# Editing an antibody Fv against an archaeal Roadblock/LC7 protein

The surface covered here is largely helical, bordered by loops and a short stretch of strand, and it mixes charged and aliphatic side chains. It belongs to the target, a Roadblock/LC7 domain-containing protein from a Halobacteriales archaeon.

Target sequence: MPISSTPEGPPLDDLIGTCRAIIGDNLRSITYFTESSHTQIYLRSDLDQDADLAGFTDLESRGLAGAPIAYRGSELGNYLYTIRAFEFGYLLRVLKNNQGVFITTDNITLQDFSEAYLAIKQILI

Starting Fv: VH: QVQLVESGPGRVKPSQTLSLTCTVSGDSVFGSGYSLNWIRQPAGKELEWIGRILYSGYKSYNPSLKSRVTISVDRSKNEFSLTLNSVTAADTAVYFCGRFSLRGDSDYWGQGTLVTVSS VL: AIQMTQSPSTLSASVGDRVTITCRASQDVENDLAWYQQKPGKAPKLLIYDASNLASGVPTRFSGSGSGTEFTLTISSLQPDDFASYYCQQRGRYSTFGRGTKVEIK

Folding the sequences together gives this model.
């Protein structure tokens, strides 16, 4: 008897709910990616279709394992996450194994970034 | 200083529901950057993680127990709870509650409570 | 689910010995691995987090190394207080523990 099998992946609705709980209405978008694919799983309703996607995906999805390995055990400790600041917002990039998430935001605090990172890391496999 | 204390019945009959409560003192039951966990250990055997809940409400459960387990939080009583349905003798263990930092550098554990499943 | 293979299951040693315990993960867990010490009737005590970081209050004779799938806990000079069971834990979405290593007096 075949067993129904959905390959285990991150619970994408829980990523949305978690980021929404921490960041609120300043959350712009969430994009989940692997080495070979990406999916925008959340976009704030006031933004144009596909906002915060094509301009970021190629750069952010490159070298999924690179930063965690390249900076392992540095003088600053282990790599945690990347924040990029833009004129009108921010991007937080979180990597785990062969997958990642980048979120885009309006103004939020460094504490909010840290809390989002820690929670997203717990959801990613 | 943060302290966790498990409470509940020491004996549960087979097929019934095991219910435990962890009371947190010295801090709120939820703090930013922590998870609330349940872990068990049968006598002389390995530690088994049961599940956790994050501040956001995100829950994850050990896949082998997921169909029978629920973790909940009562912030007004500064407590969190474990419910395990349809218990058997295999569920006899010492049960620990834990509040673990998500950074991984700090764990608070209860002392553990023995739950025996027997007629 | 990620399997953690811990070896040896039991280790006999004398005070002053260098003790090495290993854990192998069934898939890459990066550095998301912890080591615990447990004495009978007590809750586990965190020794090492993120594979190599010493937890607060833990003696410097304890050290951890490794990343990815292979991890090692080392006690450089075993002390009487170190006779206990030791567990590795991978700390992903579904946490799993190794089966433990009991360090006994020879």
């Amino acid at each position: 008897m075949p067993i129904s099998s959905t390959p285990e992946g991150p619970p994408l609705d829980d990523l949305i709910g978690t980021c929404r709980a921490i960041i609120g209405d300043n959350l712009r978008s969430i994009t989940y990616f692997t080495e070979s694919s990406h999916t925008q799983i959340y976009l704030r309703s006031d933004l144009d279709q596909d906002a915060d996607l094509a301009g970021f995906t190629d750069l952010e999805s490159r070298g999924l394992a690179g930063a965690p390995i390249a900076y392992r055990g540095s003088e600053l400790g282990n790599y945690l996450y990347t924040i990029r600041a833009f004129e009108f917002g921010y991007l937080l990039r979180v990597l785990k194994n062969n997958q990642g998430v980048f979120i885009t935001t309006d103004n939020i605090t460094l504490q909010d970034f840290s809390e989002a990172y820690l929670a997203i890391k717990q959801i990613l496999i | 200083q943060v302290q966790l204390v498990e409470s509940g019945p020491g004996r549960v009959k087979p097929s019934q529901t095991l219910s435990l409560t962890c009371t947190v003192s010295g801090d709120s039951v939820f703090g930013s950057g922590y998870s609330l966990n349940w872990i068990r250990q049968p006598a002389g055997k390995e530690l088994e993680w049961i599940g956790r809940i994050l501040y956001s409400g995100y829950k994850s459960y050990n896949p082998s127990l997921k169909s029978r387990v629920t973790i909940s939080v009562d912030r007004s009583k500064n407590e969190f709870s474990l419910t395990l349905n349809s218990v058997t003798a295999a569920d006899t263990a010492v049960y620990f509650c834990g509040r673990f930092s998500l950074r991984g550098d700090s764990d608070y554990w209860g002392q553990g409570t023995l739950v025996t499943v027997s007629s | 689910a990620i399997q953690m293979t811990q070896s040896p299951s039991t280790l006999s040693a004398s005070v002053g010995d260098r003790v090495t315990i290993t854990c192998r993960a069934s898939q890459d867990v990066e550095n998301d691995l912890a080591w615990y010490q447990q004495k009978p009737g007590k809750a586990p005590k965190l020794l090492i987090y993120d594979a190599s970081n010493l937890a607060s209050g833990v003696p410097t004779r304890f050290s951890g190394s490794g990343s990815g799938t292979e991890f090692t806990l080392t006690i450089s000079s075993l002390q009487p207080d170190d006779f206990a069971s030791y567990y590795c834990q991978q700390r992903g979405r579904y946490s799993t523990f190794g089966r433990g290593t009991k360090v006994e007096i020879k």

All structures and changes in binding are computed, not measured. Numbering is sequential along each chain, with no antibody scheme applied. Binder residues are marked VH or VL, and unmarked residues belong to the target. Each candidate is built on and compared with the working design, the best so far. At first this is the starting Fv, which has no reliable placement on the target.

## 1. VH Y58R / VL D32N/R93N

Here is what VH Y58R / VL D32N/R93N does to the binder: it lowers predicted affinity. CDR-H2 trades an aromatic ring for a positive charge, while CDR-L1 and CDR-L3 each lose a charge. Neither version docks reliably, so contacts cannot explain the drop. The starting Fv stays.

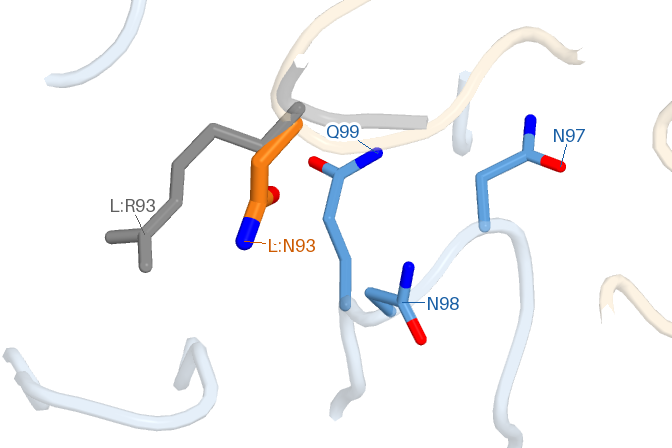
VL R93N near target N97, N98 and Q99, with the old binder laid onto the new pose; in close-ups the old side chain is gray, the new one orange and target residues blue. Here and below, any dashes link polar atoms that lie close in one sampled model; only those that persist from model to model count as bonds in the text.

## 2. VL D28L/R91K/G92A

With VL D28L/R91K/G92A, binding drops, per the model. Leucine replaces an acid in CDR-L1, while CDR-L3 keeps its charge but gives up a flexible glycine. The placement remains uncertain, and the edits are discarded.

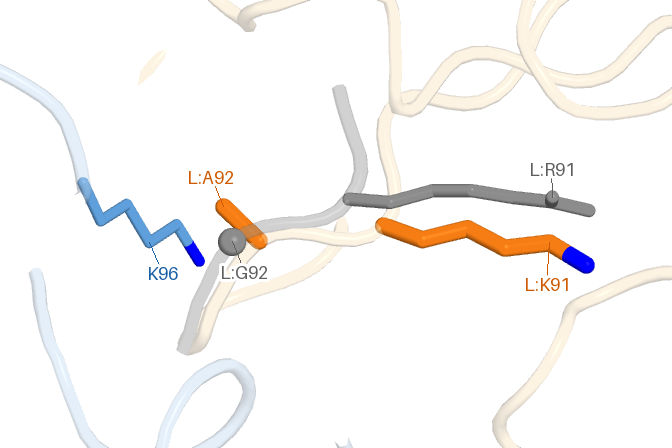
VL G92A and R91K, with target K96.

## 3. VH Y58L / VL R93G

Swap in VH Y58L / VL R93G and the Fv ends up a weaker binder in the prediction. Leucine keeps the CDR-H2 position hydrophobic, and glycine removes a whole side chain from CDR-L3. No dependable interface forms, and neither edit is kept.

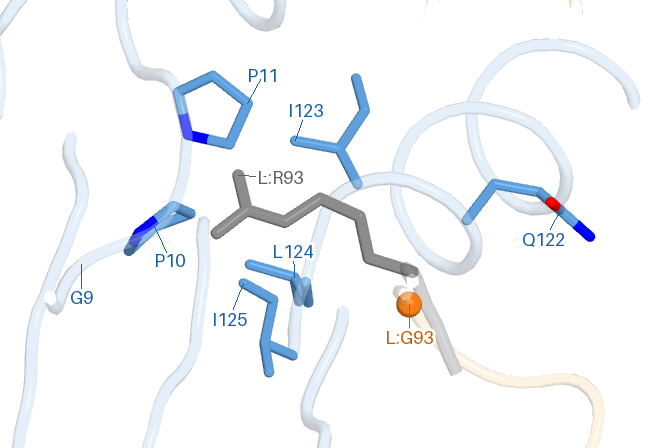
VL R93G beside target G9 to P11 and Q122 to I125.

## 4. VL R91Q/Y94G

The computed effect of VL R91Q/Y94G is reduced target engagement. CDR-L3 loses a charge and an aromatic ring, and probably becomes more flexible. With no trustworthy contacts to compare, the cause is unclear. The starting Fv stays.

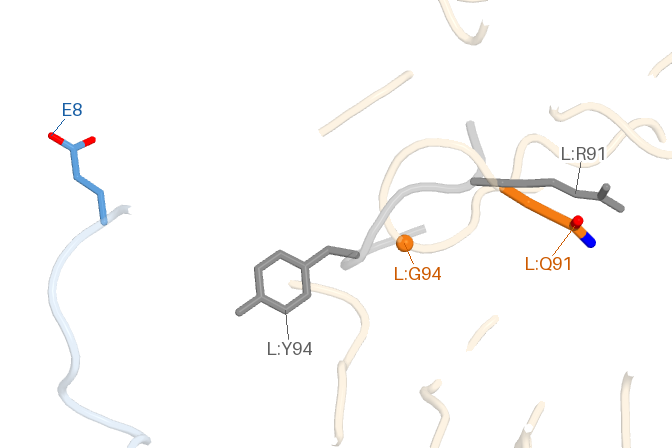
VL Y94G and R91Q, with target E8.

## 5. VH F30S/R103P

VH F30S/R103P lowers predicted affinity. Serine removes hydrophobic bulk from CDR-H1, and proline constrains the CDR-H3 backbone. The Fv still finds no definite site, and the pair is set aside.

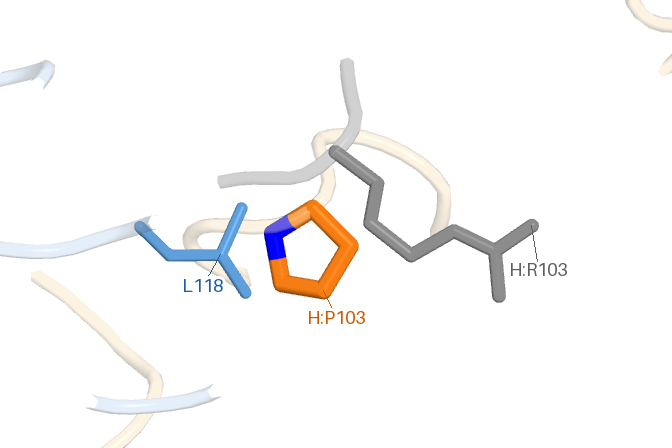
VH R103P near target L118.

## 6. VH Y55A / VL R93K

When VH Y55A / VL R93K is tried, modelled binding falls. One edit trims a CDR-H2 ring to a methyl group, and the other exchanges basic residues in CDR-L3. The uncertain docking implicates neither in particular, and both are dropped.

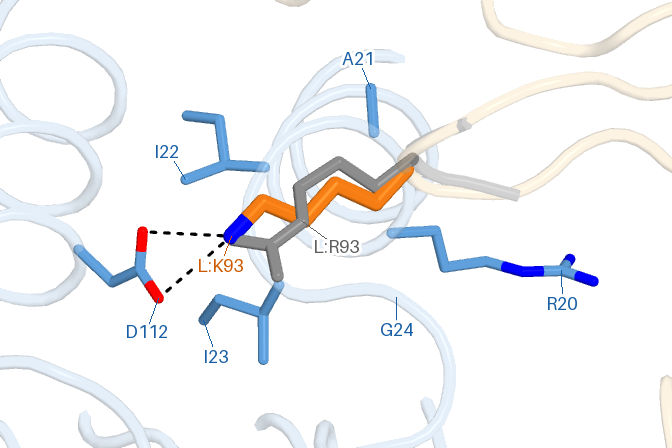
VL R93K near target R20 to G24 and D112, with the old binder laid onto the new pose.

## 7. VH Y58I / VL G92S

Swapping in VH Y58I / VL G92S gives a binder predicted to be weaker. CDR-H2 gains a branched aliphatic side chain and CDR-L3 a small hydroxyl. The complex stays ill-defined, and the working design is unchanged.

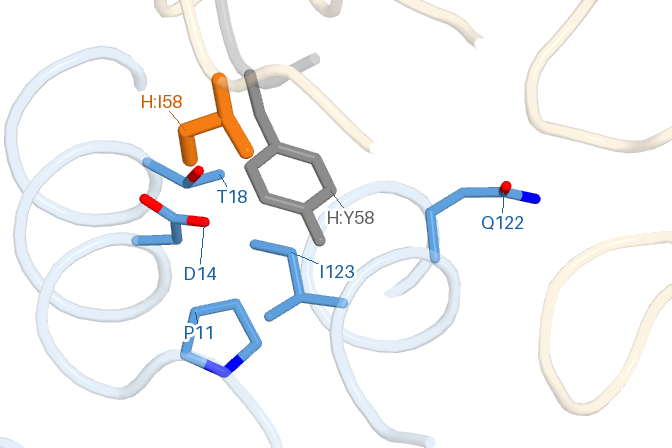
VH Y58I among target P11, D14, T18, Q122 and I123.

## 8. VH S60N / VL R91Y

Under VH S60N / VL R91Y, predicted engagement is reduced relative to the working design. An amide replaces a hydroxyl in CDR-H2, and a ring replaces a charge in CDR-L3. There is again no firm interface to interpret, and neither edit goes forward.

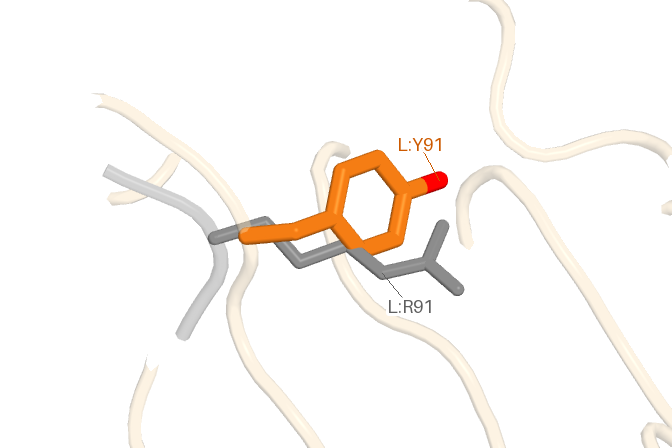
VL R91Y, with no target residue close enough to draw.

## 9. VH S32R/G33T

Here is what VH S32R/G33T does: it raises predicted affinity by a large margin. The Fv now takes a defined position. In CDR-H1, VH R32 forms salt bridges with D112 and E115 and lies against E115, which VH T33 also touches.

A long, basic side chain plausibly suits this acidic stretch of helix, and threonine may add packing and steady the loop in a way glycine cannot. The edits arrive together, so neither earns sole credit. This candidate becomes the working design.

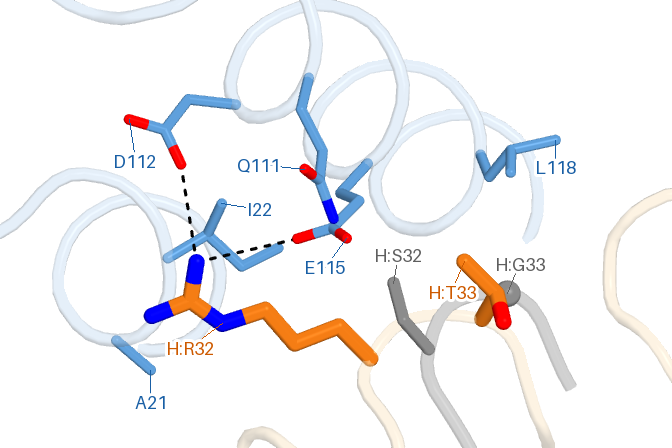
VH S32R and G33T facing target A21, I22, D112, E115 and L118.

## 10. VH R32S / VL N31Y/A51Y

With VH R32S / VL N31Y/A51Y, binding drops, per the model. VH S32 still touches E115 and hydrogen-bonds to it, but the salt bridges to D112 and E115 are gone. VL Y31 rests against N78, which the asparagine only grazed, and hydrogen-bonds to the Y79 backbone. VL Y51 brushes R72, G73 and N78, where alanine had no consistent contact.

Losing the long, positive side chain beside the acids is the likeliest cost, although the tyrosines could contribute. The working design keeps VH R32 and its original VL.

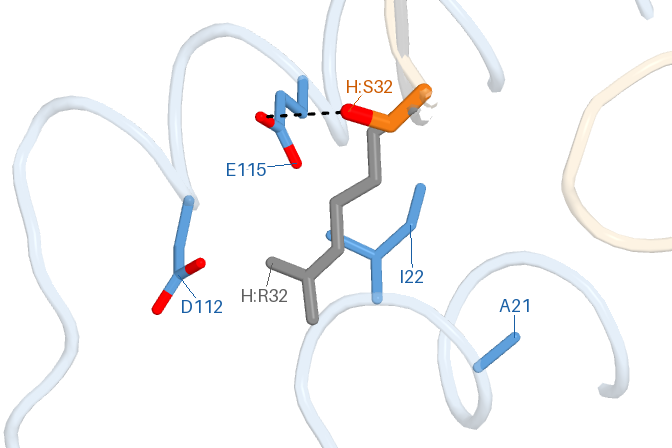
VH R32S near target A21, I22, D112 and E115.

## 11. VH L54F/L102M

Swap in VH L54F/L102M and the Fv ends up a far weaker binder in the prediction. In the working design, VH L54 in CDR-H2 sits against A119 and Q122, and VH L102 in CDR-H3 against L118 and Q122. After the edits, the Fv no longer docks reliably.

Both replacements are hydrophobic, which suggests a problem of shape: a rigid phenyl ring may not fit against this helix. The pair cannot be separated here, and both are rejected.

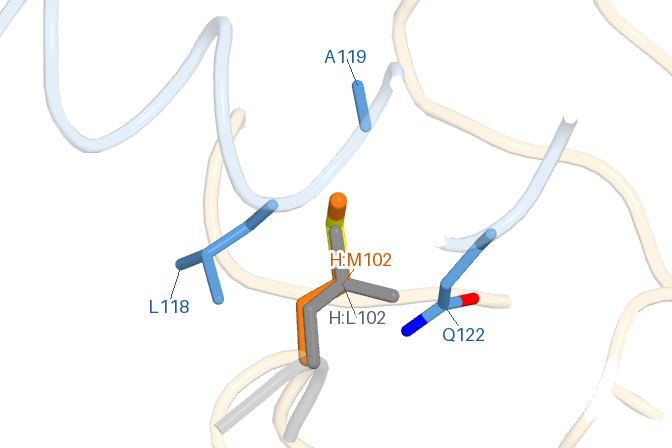
VH L102M beside target L118, A119 and Q122.

## 12. VH Y58N/L102Q / VL R93S

The computed effect of VH Y58N/L102Q / VL R93S is sharply reduced engagement. Beforehand, VH Y58 lies against P11, D14 and I123, and VH L102 against L118 and Q122. VL R93 touches P11 and I125 and hydrogen-bonds to the G9 backbone. The candidate loses its defined placement altogether.

A polar glutamine may cover L118 poorly, and serine probably cannot reach what VL R93 does. No single edit can be blamed, and none is kept.

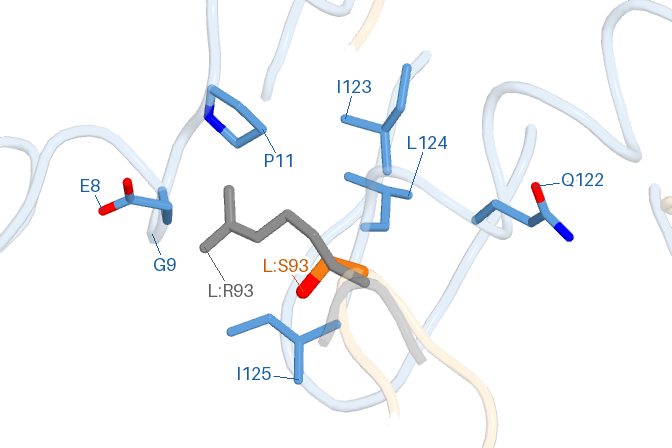
VL R93S near target G9, P11, I123 and I125.

## 13. VH Y34E/Y55A/Y58S

VH Y34E/Y55A/Y58S raises predicted affinity. VH S58 gives up the tyrosine's contacts with P11 and I123 but stays against D14 and now hydrogen-bonds to it. VH A55 loses a glancing contact with A21. VH 34 has no lasting target contact as either residue, so contacts do not explain its part.

Elsewhere, VH R32 gains contact with I22, VH L54 reaches I123, and VL D28 forms a salt bridge with R72. Removing bulky rings may let the Fv settle more closely. VH Y55A was also part of candidate 6, but with a different partner edit and no defined interface. All three edits enter the working design.

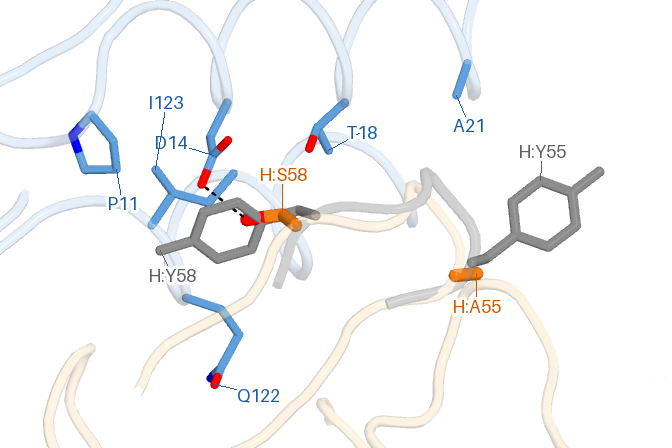
VH Y58S and Y55A near target P11, D14, T18, A21 and I123.

## 14. VH R52K/L54I

When VH R52K/L54I is tried, modelled binding rises. In CDR-H2, VH K52 keeps the arginine's hydrogen bond to Q122, and VH I54 meets Q122 and I123 as the leucine did. The partners are unchanged, so they do not explain the gain. A slimmer basic group or a differently branched side chain may fit the helix better. Both edits are carried forward.

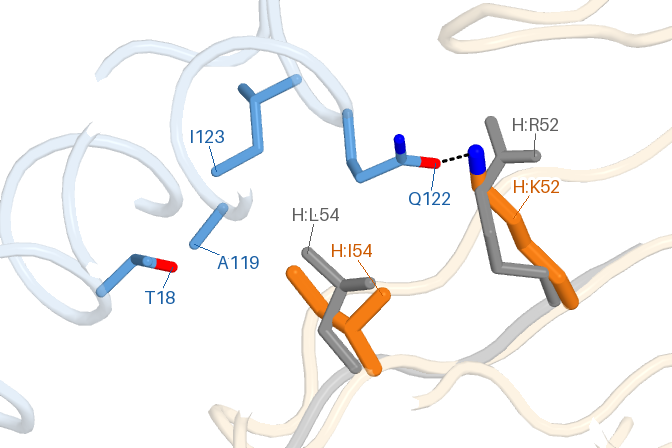
VH L54I and R52K beside target T18, A119, Q122 and I123.

## 15. VH R103W / VL N31Y

Swap in VH R103W / VL N31Y and the Fv is predicted to bind much like the working design. In CDR-H3, tryptophan keeps the arginine's contact with L118 and extends to S114 and Y117. VL Y31 rests on N78 as the asparagine does, and VH T33 shifts from E115 to L118.

Both positions seem to have room for a ring, but the wider contact brings no net advantage. The working design stays.

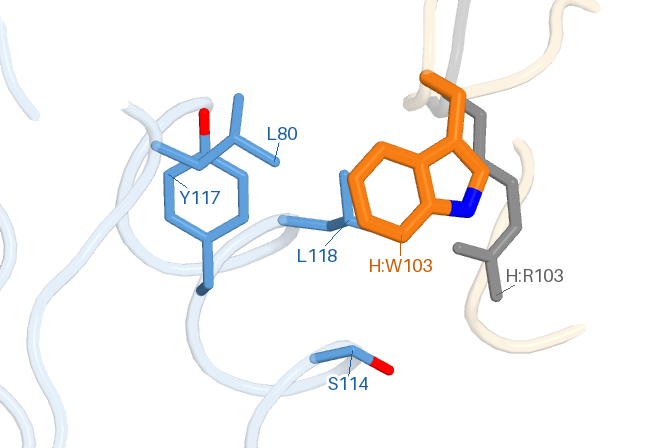
VH R103W near target L80, S114, Y117 and L118.

## 16. VH R32K/L102M

With VH R32K/L102M, computed engagement is comparable to the working design. VH K32 still lies against E115 but lacks the arginine's salt bridge to it, its contact with I22 and its hydrogen bond to the A21 backbone. VH M102 covers L118 and Q122 as leucine does. Elsewhere, VH T33 gains L118, VH K52 hydrogen-bonds to the Q122 backbone and VL Y94 meets I125, while VL N31 leaves N78.

Gains may offset losses, or a positive charge near the acids may suffice without a fixed salt bridge. Methionine's tolerance here points to VH L54F as the likelier problem in candidate 11, though the backgrounds differ. Neither edit is adopted.

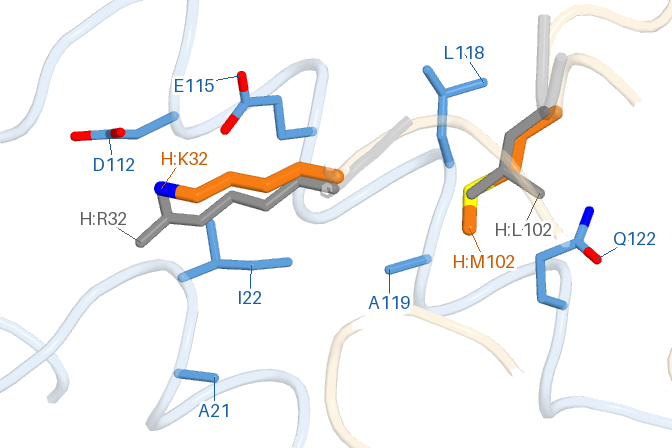
VH L102M and R32K near target A21, I22, D112, E115, L118 and Q122.

## What the predictions favor

The best design overall is candidate 14, carrying VH S32R/G33T/Y34E/R52K/L54I/Y55A/Y58S and the original VL. It has a well-defined modelled interface and is predicted to bind far better than the starting Fv.

Final Fv: VH: QVQLVESGPGRVKPSQTLSLTCTVSGDSVFGRTESLNWIRQPAGKELEWIGKIIASGSKSYNPSLKSRVTISVDRSKNEFSLTLNSVTAADTAVYFCGRFSLRGDSDYWGQGTLVTVSS VL: AIQMTQSPSTLSASVGDRVTITCRASQDVENDLAWYQQKPGKAPKLLIYDASNLASGVPTRFSGSGSGTEFTLTISSLQPDDFASYYCQQRGRYSTFGRGTKVEIK

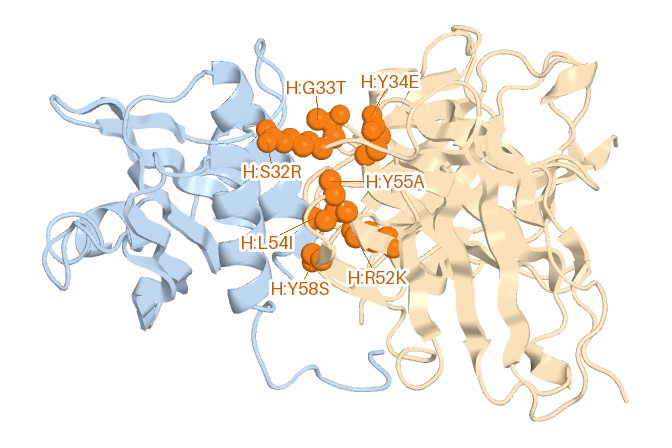
The final complex, with the target pale blue, the binder pale orange and side chains that differ from the start as orange spheres.

At the acidic patch around D112 and E115, the predictions favor a long basic residue at VH 32, with threonine beside it at VH 33. Further along that helix, L118, Q122 and I123 suit aliphatic side chains: isoleucine at VH 54 and leucine or methionine at VH 102. VH K52 supplies a hydrogen bond to Q122, and VH 103 covers L118 as either arginine or tryptophan. Small hydroxyl side chains suit D14 and T18, which pair with VH S58 and VH S56 respectively.

VL provides complementary charge, with VL D28 pairing with R72 and VL D32 with K96 and K121, while VL R93 lies across P11, I123 and I125. No candidate isolates the value of these contacts.

The predictions argue against serine at VH 32, phenylalanine at VH 54, and combining a polar VH 102 with a short VL 93, though each warning rests on grouped edits. Extra aromatic contact at VH 103 and VL 31 brings no predicted gain, so this target appears to reward fit and well-placed charge over bulk.